# Designing a minibinder against a Fructilactobacillus HicB antitoxin

The target is a type II toxin-antitoxin system HicB family antitoxin from Fructilactobacillus.

Target sequence: MAEKILVYPVILKQEAHDVFVTIPDIDGGYTQGDNVEDAIRMAQDAMGNLLEDVDGKDYPQASNPNDLKLQDDENLVYVAINIDDFKRRYSKTVRTNVTIPKALKEKAKQEHINLSRVLTDALYEVMR

Starting binder sequence: MEEEEEETEEERERRRREREEEERRERRWELFLINARFQLRRGIRREGLDEEEARRLLEEAEERLGEPVKDVAREFFRRVREMKRRARRQ

Structure prediction before any mutation:
């Protein structure tokens, strides 16, 4: 089965040092980038985050670009995201077994440390 | 009680539009906050944003409930970008 690719019009507003992003068809769809390339990546992240819990039939319908009013300092681009790939990378947790020193585990329990959160954060840090 | 016994069609339509607009405004606000928290967590984890400053920034945005979400979002993300630039220099 083919993975789901979502495509939405995105409005980019050039500002003095940044590019502001509006995704009109996605409620709360705002972000910002250092430049156009970064703004597009940030738009993809916002789309993924805001749509990951949406059922497949309930994805917002993309606007016709002709219905969108742009100001002089705005440009419109289409931004695509593979929503299934995004969900695999960022949204689903899985059970995994790890082995750590007993004394470390007991100290972590005493300090009320969430091992799963720490492991997740550490993996993200390593993969920066 | 005789409350609202006879709404005209125009009044009923206006009330419906007002409810729909309010629901959309509330949803946009809610989703903006979800997006804002997501961006801050990734920035802290991946770009070294200061956690306390990020918390204050989110609180400031939440205090602006009632303002147009786009205006609040624009200021919020501008300041996140400034935080990211400072973190990169350090």
């Amino acid at each position: 089965m083919a993975e789901k690719i979502l495509v939405y019009p995105v409005i980019l507003k050039q500002e003095a040092h940044d590019v502001f992003v509006t995704i009109p068809d996605i409620d709360g769809g705002y972000t910002q980038g250092d430049n156009v390339e970064d703004a597009i990546r940030m738009a993809q992240d916002a789309m993924g985050n805001l749509l990951e819990d949406v059922d497949g039939k309930d994805y917002p319908q993309a606007s016709n670009p002709n219905d969108l009013k742009l100001q002089d300092d705005e440009n419109l681009v289409y931004v695509a995201i593979n929503i299934d790939d995004f969900k695999r990378r960022y949204s689903k947790t899985v059970r995994t077994n790890v082995t750590i020193p007993k004394a470390l585990k007991e100290k972590a329990k005493q300090e009320h440390i969430n091992l799963s959160r720490v492991l997740t954060d550490a993996l993200y840090e390593v993969m920066r | 009680m005789e409350e609202e016994e006879e709404e005209t069609e125009e009044e009923r339509e206006r009330r419906r539009r007002e409810r729909e607009e309010e629901e959309r405004r509330e949803r946009r606000w809610e989703l903006f906050l979800i997006n804002a928290r997501f961006q801050l967590r990734r920035g802290i984890r991946r770009e070294g944003l200061d956690e306390e400053e990020a918390r204050r920034l989110l609180e400031e945005a939440e205090e602006r409930l009632g303002e147009p979400v786009k205006d609040v979002a624009r200021e919020f993300f501008r300041r996140v970008r400034e935080m990211k630039r400072r973190a990169r220099r350090q």

All structures and binding changes described here come from computational prediction rather than experiment.

## Positions along helices 1 and 3

The first design puts valine in place of the binder's Arg42 and asparagine in place of its Phe77, and comes out far behind in the prediction. In the starting template, Arg42 on helix 1 forms a salt bridge with the target's Asp45, while Phe77 on helix 3 rests on the target's strand residues Tyr30, Thr31 and Gln32. The variant has no reliable pose. Losing either the charge or the broad ring could be responsible.

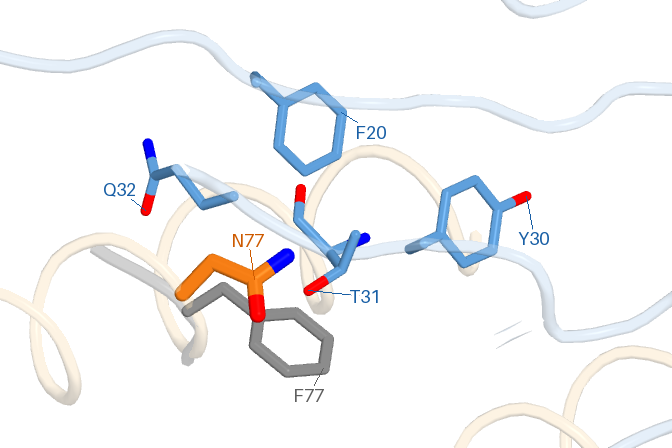
Asparagine in place of Phe77, overlaid on the template's pose near Tyr30, Thr31 and Gln32, with the old side chain gray, the new one orange and target residues blue. Each close-up shows one of several predicted models, with close polar atoms joined by dashes; some don't hold up in repeat predictions, and the text doesn't count them.

With methionine in place of Phe77 as the only replacement, the binder is predicted to bind more weakly, and its placement is again uncertain. Methionine is hydrophobic but flexible, so the target's strand probably prefers a flat, rigid ring.

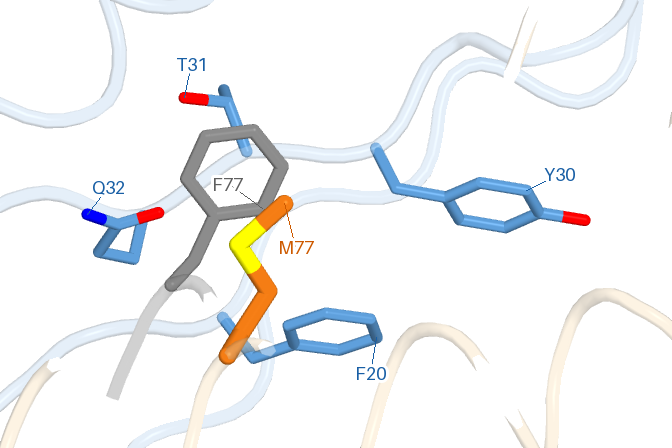
Methionine in place of Phe77, beside the target's Phe20, Tyr30, Thr31 and Gln32.

Leucine in place of Phe38, on helix 1, makes the modelled interaction much stronger. Both side chains lie against the target's Asn49, but with leucine the binder's Asn35 gains a hydrogen bond to that same residue. The smaller side chain may leave room for the two amides to meet. This design becomes the template.

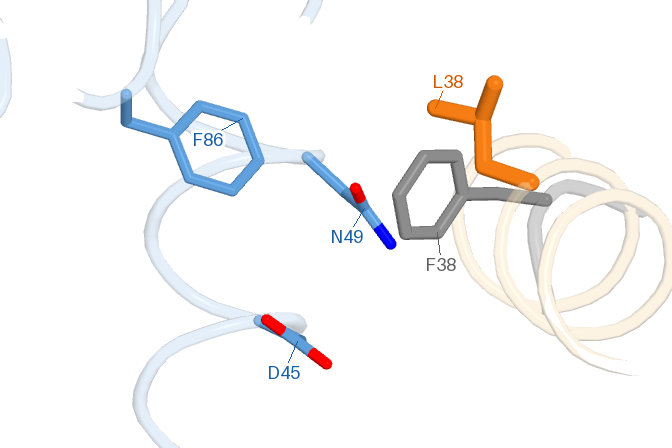
Leucine in place of Phe38, with the target's Asp45, Asn49 and Phe86.

Tyrosine in place of Ile34 leaves predicted binding about the same. Isoleucine has no consistent contact with the target, whereas tyrosine reaches the target's Glu52 with a hydrogen bond. Such a bond may gain little when water can satisfy both partners equally well. The template keeps Ile34.

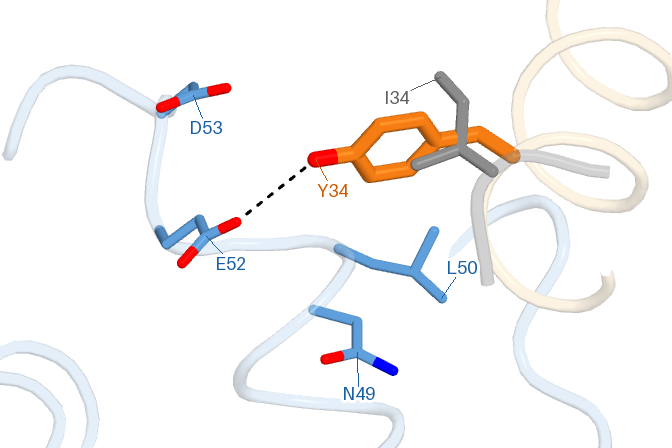
Tyrosine in place of Ile34, near the target's Asn49, Leu50, Glu52 and Asp53.

## Helix 3 and the target's strands

Leucine in place of Val69, together with glutamine in place of Arg88, is predicted to weaken binding. Leucine touches the target's Tyr30 as valine does, but neutral glutamine gives up the salt bridge to the target's Asp34. Elsewhere, the binder's Asn35, Arg78 and Arg81 lose polar links to the target's Gly28, Gln32 and Asp38, respectively. The missing charge is a plausible cause, though the replacements cannot be separated.

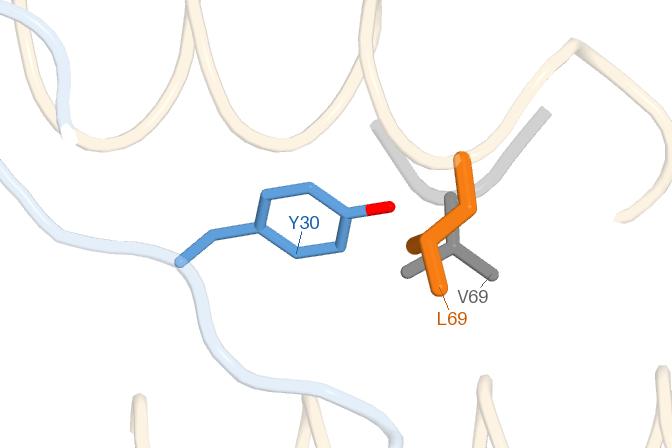
Leucine in place of Val69, next to the target's Tyr30.

A design with glutamine in place of Arg74 and arginine in place of Phe77 is predicted to bind far worse. The template's Arg74 pairs with the target's Glu15 and lies against its Phe20 and Lys13, despite the latter's like charge. Glutamine cannot form that salt bridge, and arginine brings charge to the patch the phenyl ring covers. Either could explain why no dependable pose emerges.

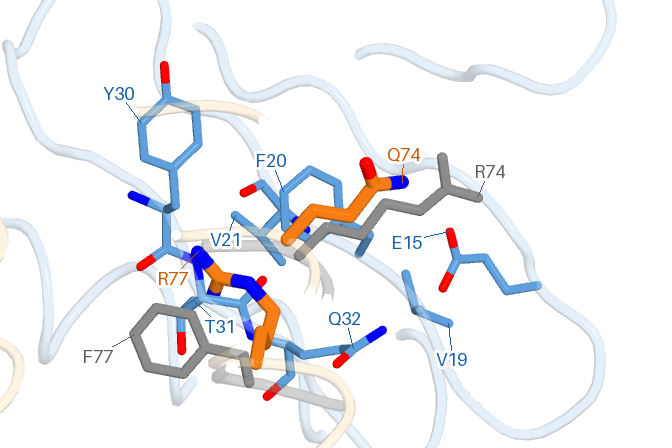
Glutamine in place of Arg74 and arginine in place of Phe77, overlaid on the template's pose near the target's Glu15, Phe20, Tyr30 and Gln32.

The modelled interaction gets much weaker with tyrosine in place of Ala73. Alanine's methyl group sits directly against the target's Tyr30, and the variant cannot be placed with confidence. Most likely there is no room for another ring between helix and strand.

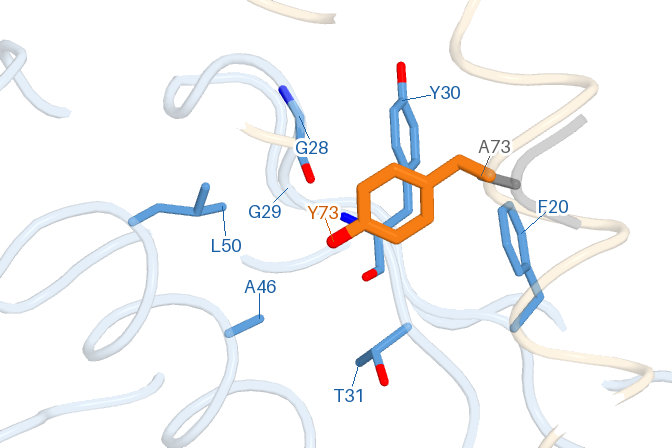
Tyrosine in place of Ala73, overlaid on the template's pose among the target's Phe20, Tyr30, Thr31 and Leu50.

Next come isoleucine in place of Arg46, methionine in place of Phe77 and histidine in place of Arg78, which together fall far behind in the prediction. In the template, Arg46 on helix 1 only grazes the target's Tyr90, and Arg78 has a backbone hydrogen bond with the target's Gln32. The new pose is unresolved. Methionine is already suspect from its solo test, and the other replacements may add to the cost.

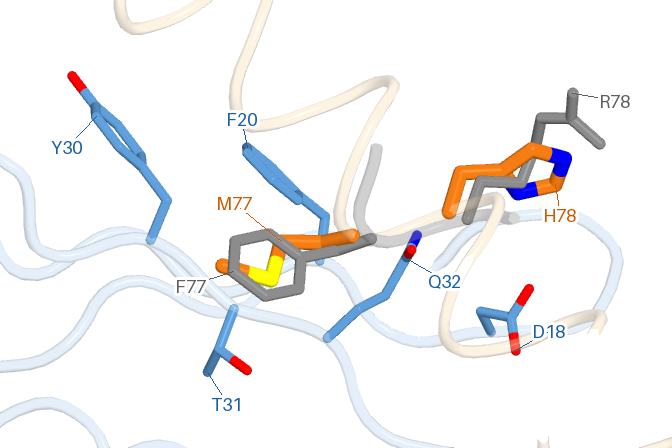
Methionine in place of Phe77 and histidine in place of Arg78, overlaid on the template's pose near the target's Asp18, Phe20, Tyr30 and Gln32.

Valine in place of Arg46 plus glycine in place of Ala73 is predicted to bind much more weakly, with no trustworthy pose. Glycine removes the methyl that meets the target's Tyr30 and tends to destabilize helices, while valine removes a positive charge near the target's Asp45. Position 73 may need a small side chain, but this pair does not isolate the effect.

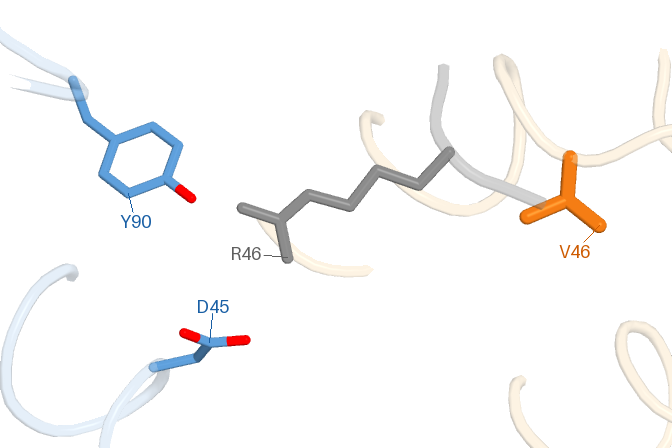
Valine in place of Arg46, overlaid on the template's pose by the target's Asp45 and Tyr90.

On its own, valine in place of Phe77 is predicted to weaken binding greatly. The binder again lacks a well-defined position. Short, branched valine presumably cannot span the target's Tyr30, Thr31 and Gln32, which suggests, as methionine does, that being hydrophobic is not enough here.

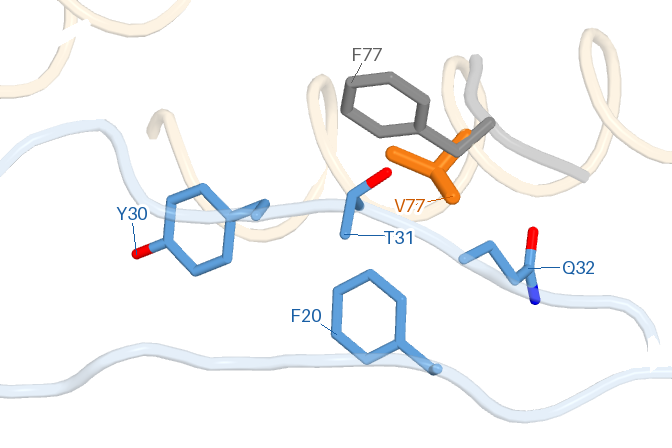
Valine in place of Phe77, overlaid on the template's pose beside the target's Tyr30, Thr31 and Gln32.

## Helix 1 and the target's Asp27, Gly28 and Asn49

With leucine in place of Asn35 and asparagine in place of Arg88, the design comes out behind in the prediction. Asn35 hydrogen bonds to the target's Asn49 and to the backbone of its Gly28 and Tyr30. Leucine nestles against the target's Ala46 and Leu50 but cannot make those bonds, and Asn88 loses the salt bridge to the target's Asp34. The binder's Arg27 picks up contact with the target's Asp27, apparently too little to compensate.

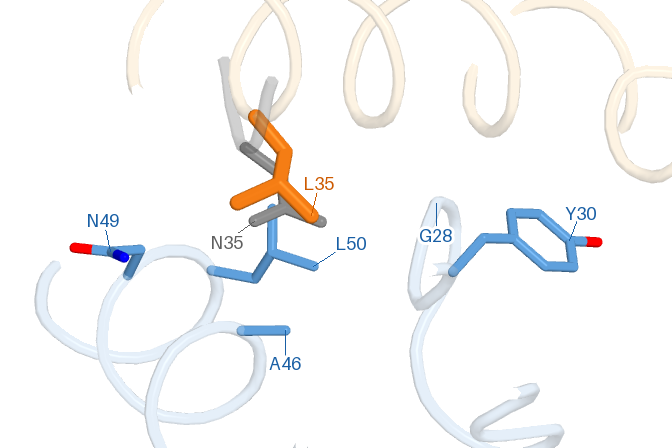
Leucine in place of Asn35, among the target's Gly28, Tyr30, Ala46, Asn49 and Leu50.

Combining isoleucine in place of Phe32, asparagine in place of Arg46 and tryptophan in place of Ala73 makes the modelled interaction far weaker and the pose uncertain. Phe32 and Arg46 merely brush the target's Gly28 and Tyr90, respectively. Given the result with tyrosine at position 73, crowding by tryptophan is the likeliest explanation, although it is not tested alone.

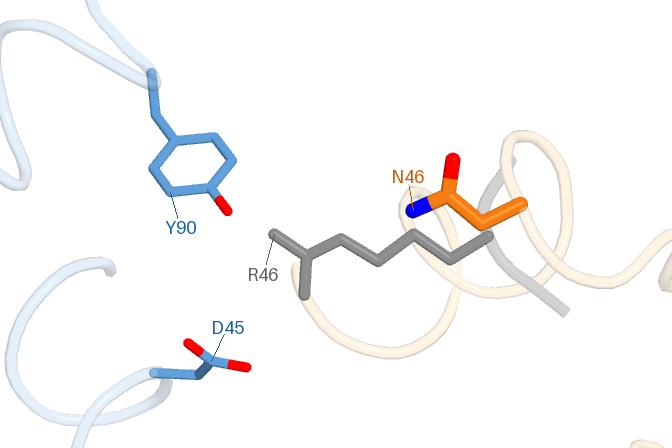
Asparagine in place of Arg46, overlaid on the template's pose near the target's Asp45 and Tyr90.

Leucine in place of Arg28 with arginine in place of Leu65 is predicted to bind better. Leu28 lies against the target's Asp27 just as the arginine does, and position 65, in a binder loop, makes no lasting target contact either way. The contacts do not explain the gain. Both replacements join Leu38 in the template.

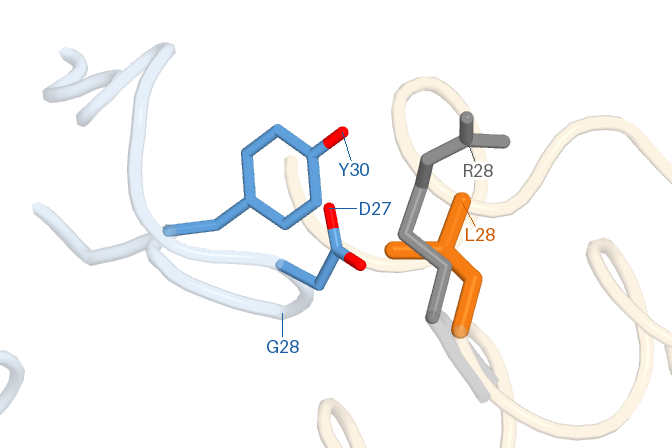
Leucine in place of Arg28, with the target's Asp27, Gly28 and Tyr30.

A design carrying arginine in place of Glu26, asparagine in place of Leu31 and tyrosine in place of Ile34 is predicted to bind far more weakly. Position 26 stays out of steady contact, and Tyr34 again bonds to the target's Glu52. Asn31 keeps leucine's contacts with the target's Asp27 and Leu50 and adds a hydrogen bond to the Asp27 backbone, but the binder's Asn35 loses its bond to the target's Gly28. New hydrogen bonds thus need not bring a predicted gain.

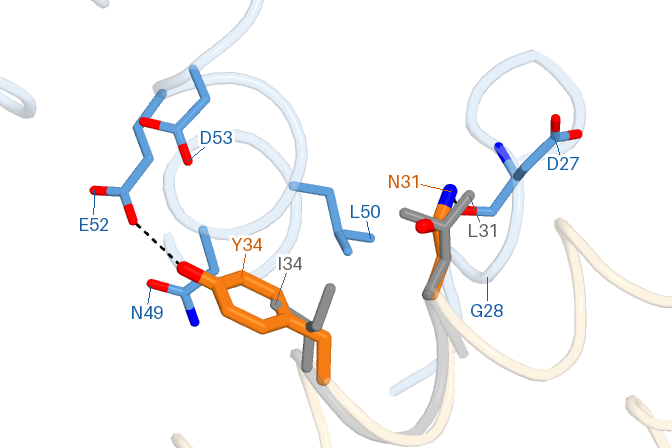
Asparagine in place of Leu31 and tyrosine in place of Ile34, near the target's Asp27, Gly28, Leu50 and Glu52.

## The flanks of the target's Tyr30

Glutamate in place of Arg42 and leucine in place of Phe77 leave the design far behind in the prediction, without a credible pose. In this template, Arg42 hydrogen bonds to the target's Asn49 and lies along its Phe86 and Tyr90. Glutamate is shorter and may be repelled by the target's nearby Asp45, while leucine lacks the ring that covers the target's strand. Either could account for the drop.

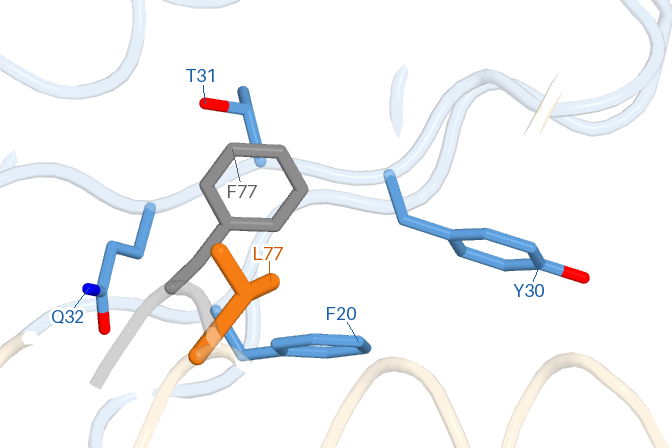
Leucine in place of Phe77, beside the target's Phe20, Tyr30, Thr31 and Gln32.

Lysine in place of Leu31, serine in place of Lys70 and methionine in place of Arg74 are together predicted to bind much worse. The binder shifts, and Lys31 leaves the target's Asp27 for a salt bridge with its Glu52. Ser70 hardly reaches the target, whereas lysine lies across the target's Phe20 and Tyr30. Met74 touches Tyr30 but loses the salt bridge to the target's Glu15. The binder's Asn35 also lets go of the target's Gly28, Ala46 and Asn49, so the cost may be spread across both helices.

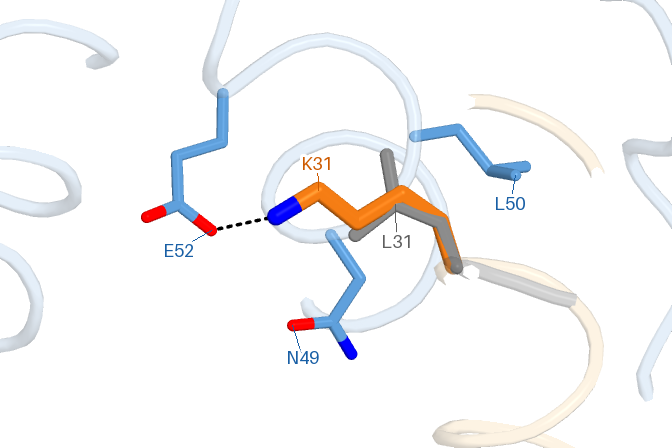
Lysine in place of Leu31, with the old binder overlaid on the new pose near the target's Asn49, Leu50 and Glu52.

Tested alone, asparagine in place of Leu31 is predicted to weaken binding. It again bonds to the backbone of the target's Asp27, while the binder's Asn35 loses its bond to the target's Gly28. A polar amide probably suits the target's Leu50 less well than leucine does. The drop is smaller than when Arg26 and Tyr34 accompany it, suggesting that one or both add a cost in that setting.

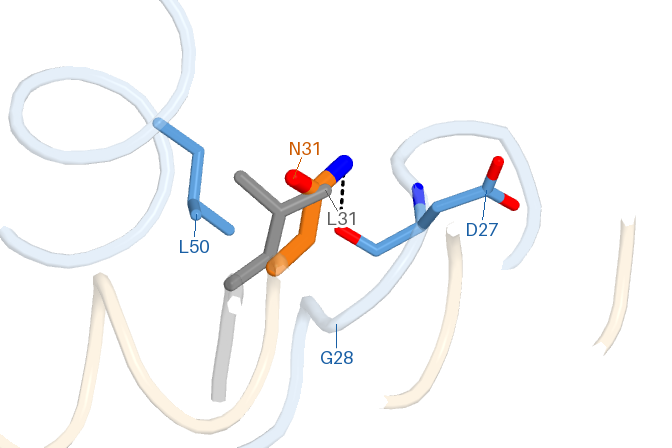
Asparagine in place of Leu31, with the target's Asp27, Gly28 and Leu50.

## The end of helix 3 and the target's aspartates

The modelled interaction gets stronger with alanine in place of Glu23, threonine in place of Gln39 and glycine in place of Arg81. Position 23 has no regular target contact, and Thr39 gives up glutamine's hydrogen bond to the target's Thr31. Gly81 loses the salt bridges to the target's Asp34 and Asp38, and the binder's Arg78 loses its bond to the target's Gln32. However, the binder's Lys84 now pairs with Asp38, which may compensate in part. The contacts do not fully explain the gain, and all three replacements enter the template.

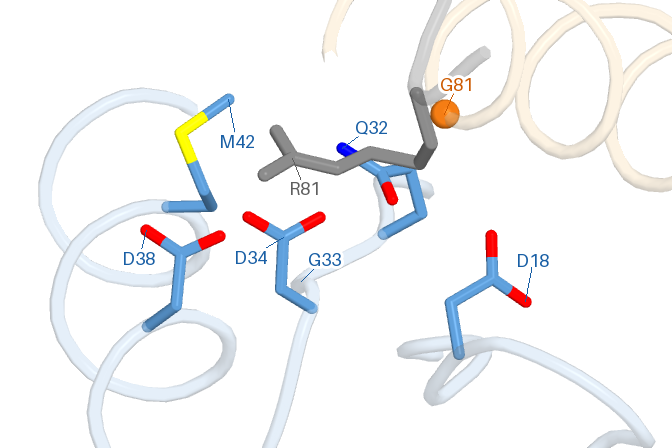
Glycine in place of Arg81, near the target's Asp18, Gln32, Asp34 and Asp38.

Tyrosine in place of Arg85 is predicted to bind far more weakly. Arginine forms a salt bridge with the target's Asp18 and a hydrogen bond to the backbone of its His17, while tyrosine finds no stable contact. This target loop appears to need a long, positively charged partner, so Arg85 stays.

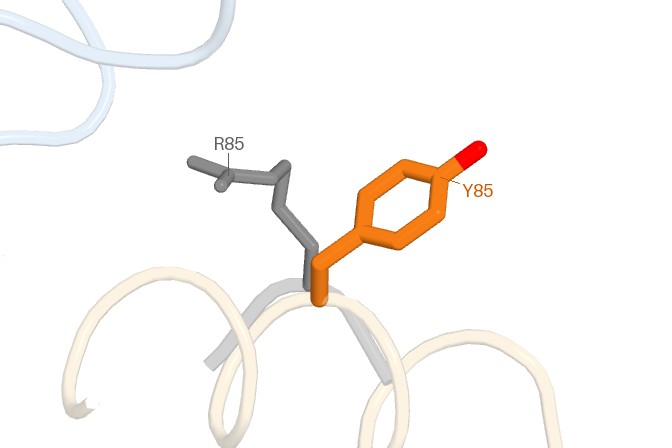
Tyrosine in place of Arg85, with the old binder overlaid on the new pose and no target residue close enough to draw.

## The complete interface

The best design overall carries Ala23, Leu28, Leu38, Thr39, Arg65 and Gly81. It has a confidently modelled interface and is predicted to bind much more tightly than the starting binder.

Final binder sequence: MEEEEEETEEERERRRREREEEARRERLWELFLINARLTLRRGIRREGLDEEEARRLLEEAEERRGEPVKDVAREFFRRVGEMKRRARRQ

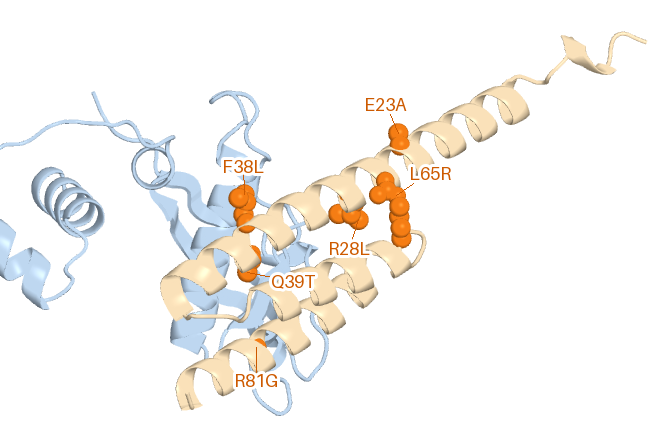
The whole final complex, with the target pale blue, the binder pale orange and side chains that differ from the start as orange spheres.

Against the target's strands, the predictions favor an aromatic Phe77 over Tyr30, Thr31 and Gln32, and a small Ala73 beside Tyr30. The binder's long Lys70 and Arg74 cover the target's Phe20, and Arg74 also reaches its Glu15, though neither is tested alone.

On helix 1, they favor hydrophobic Leu31 against the target's Leu50 and leucine over phenylalanine at position 38. Asn35 supplies an amide that bonds to the target's backbone and Asn49, while Arg42 and Arg46 engage the area around the target's Asp45, Asn49 and Tyr90.

Toward the end of helix 3, they favor positive charge facing the target's aspartates, most clearly the binder's Arg85 at Asp18, alongside its Lys84 at Asp38 and Arg88 at Asp34. The predictions argue against removing the ring at binder position 77, adding bulk at 73, making 31 polar, or accepting new polar contacts at the expense of Asn35's hydrogen bonds.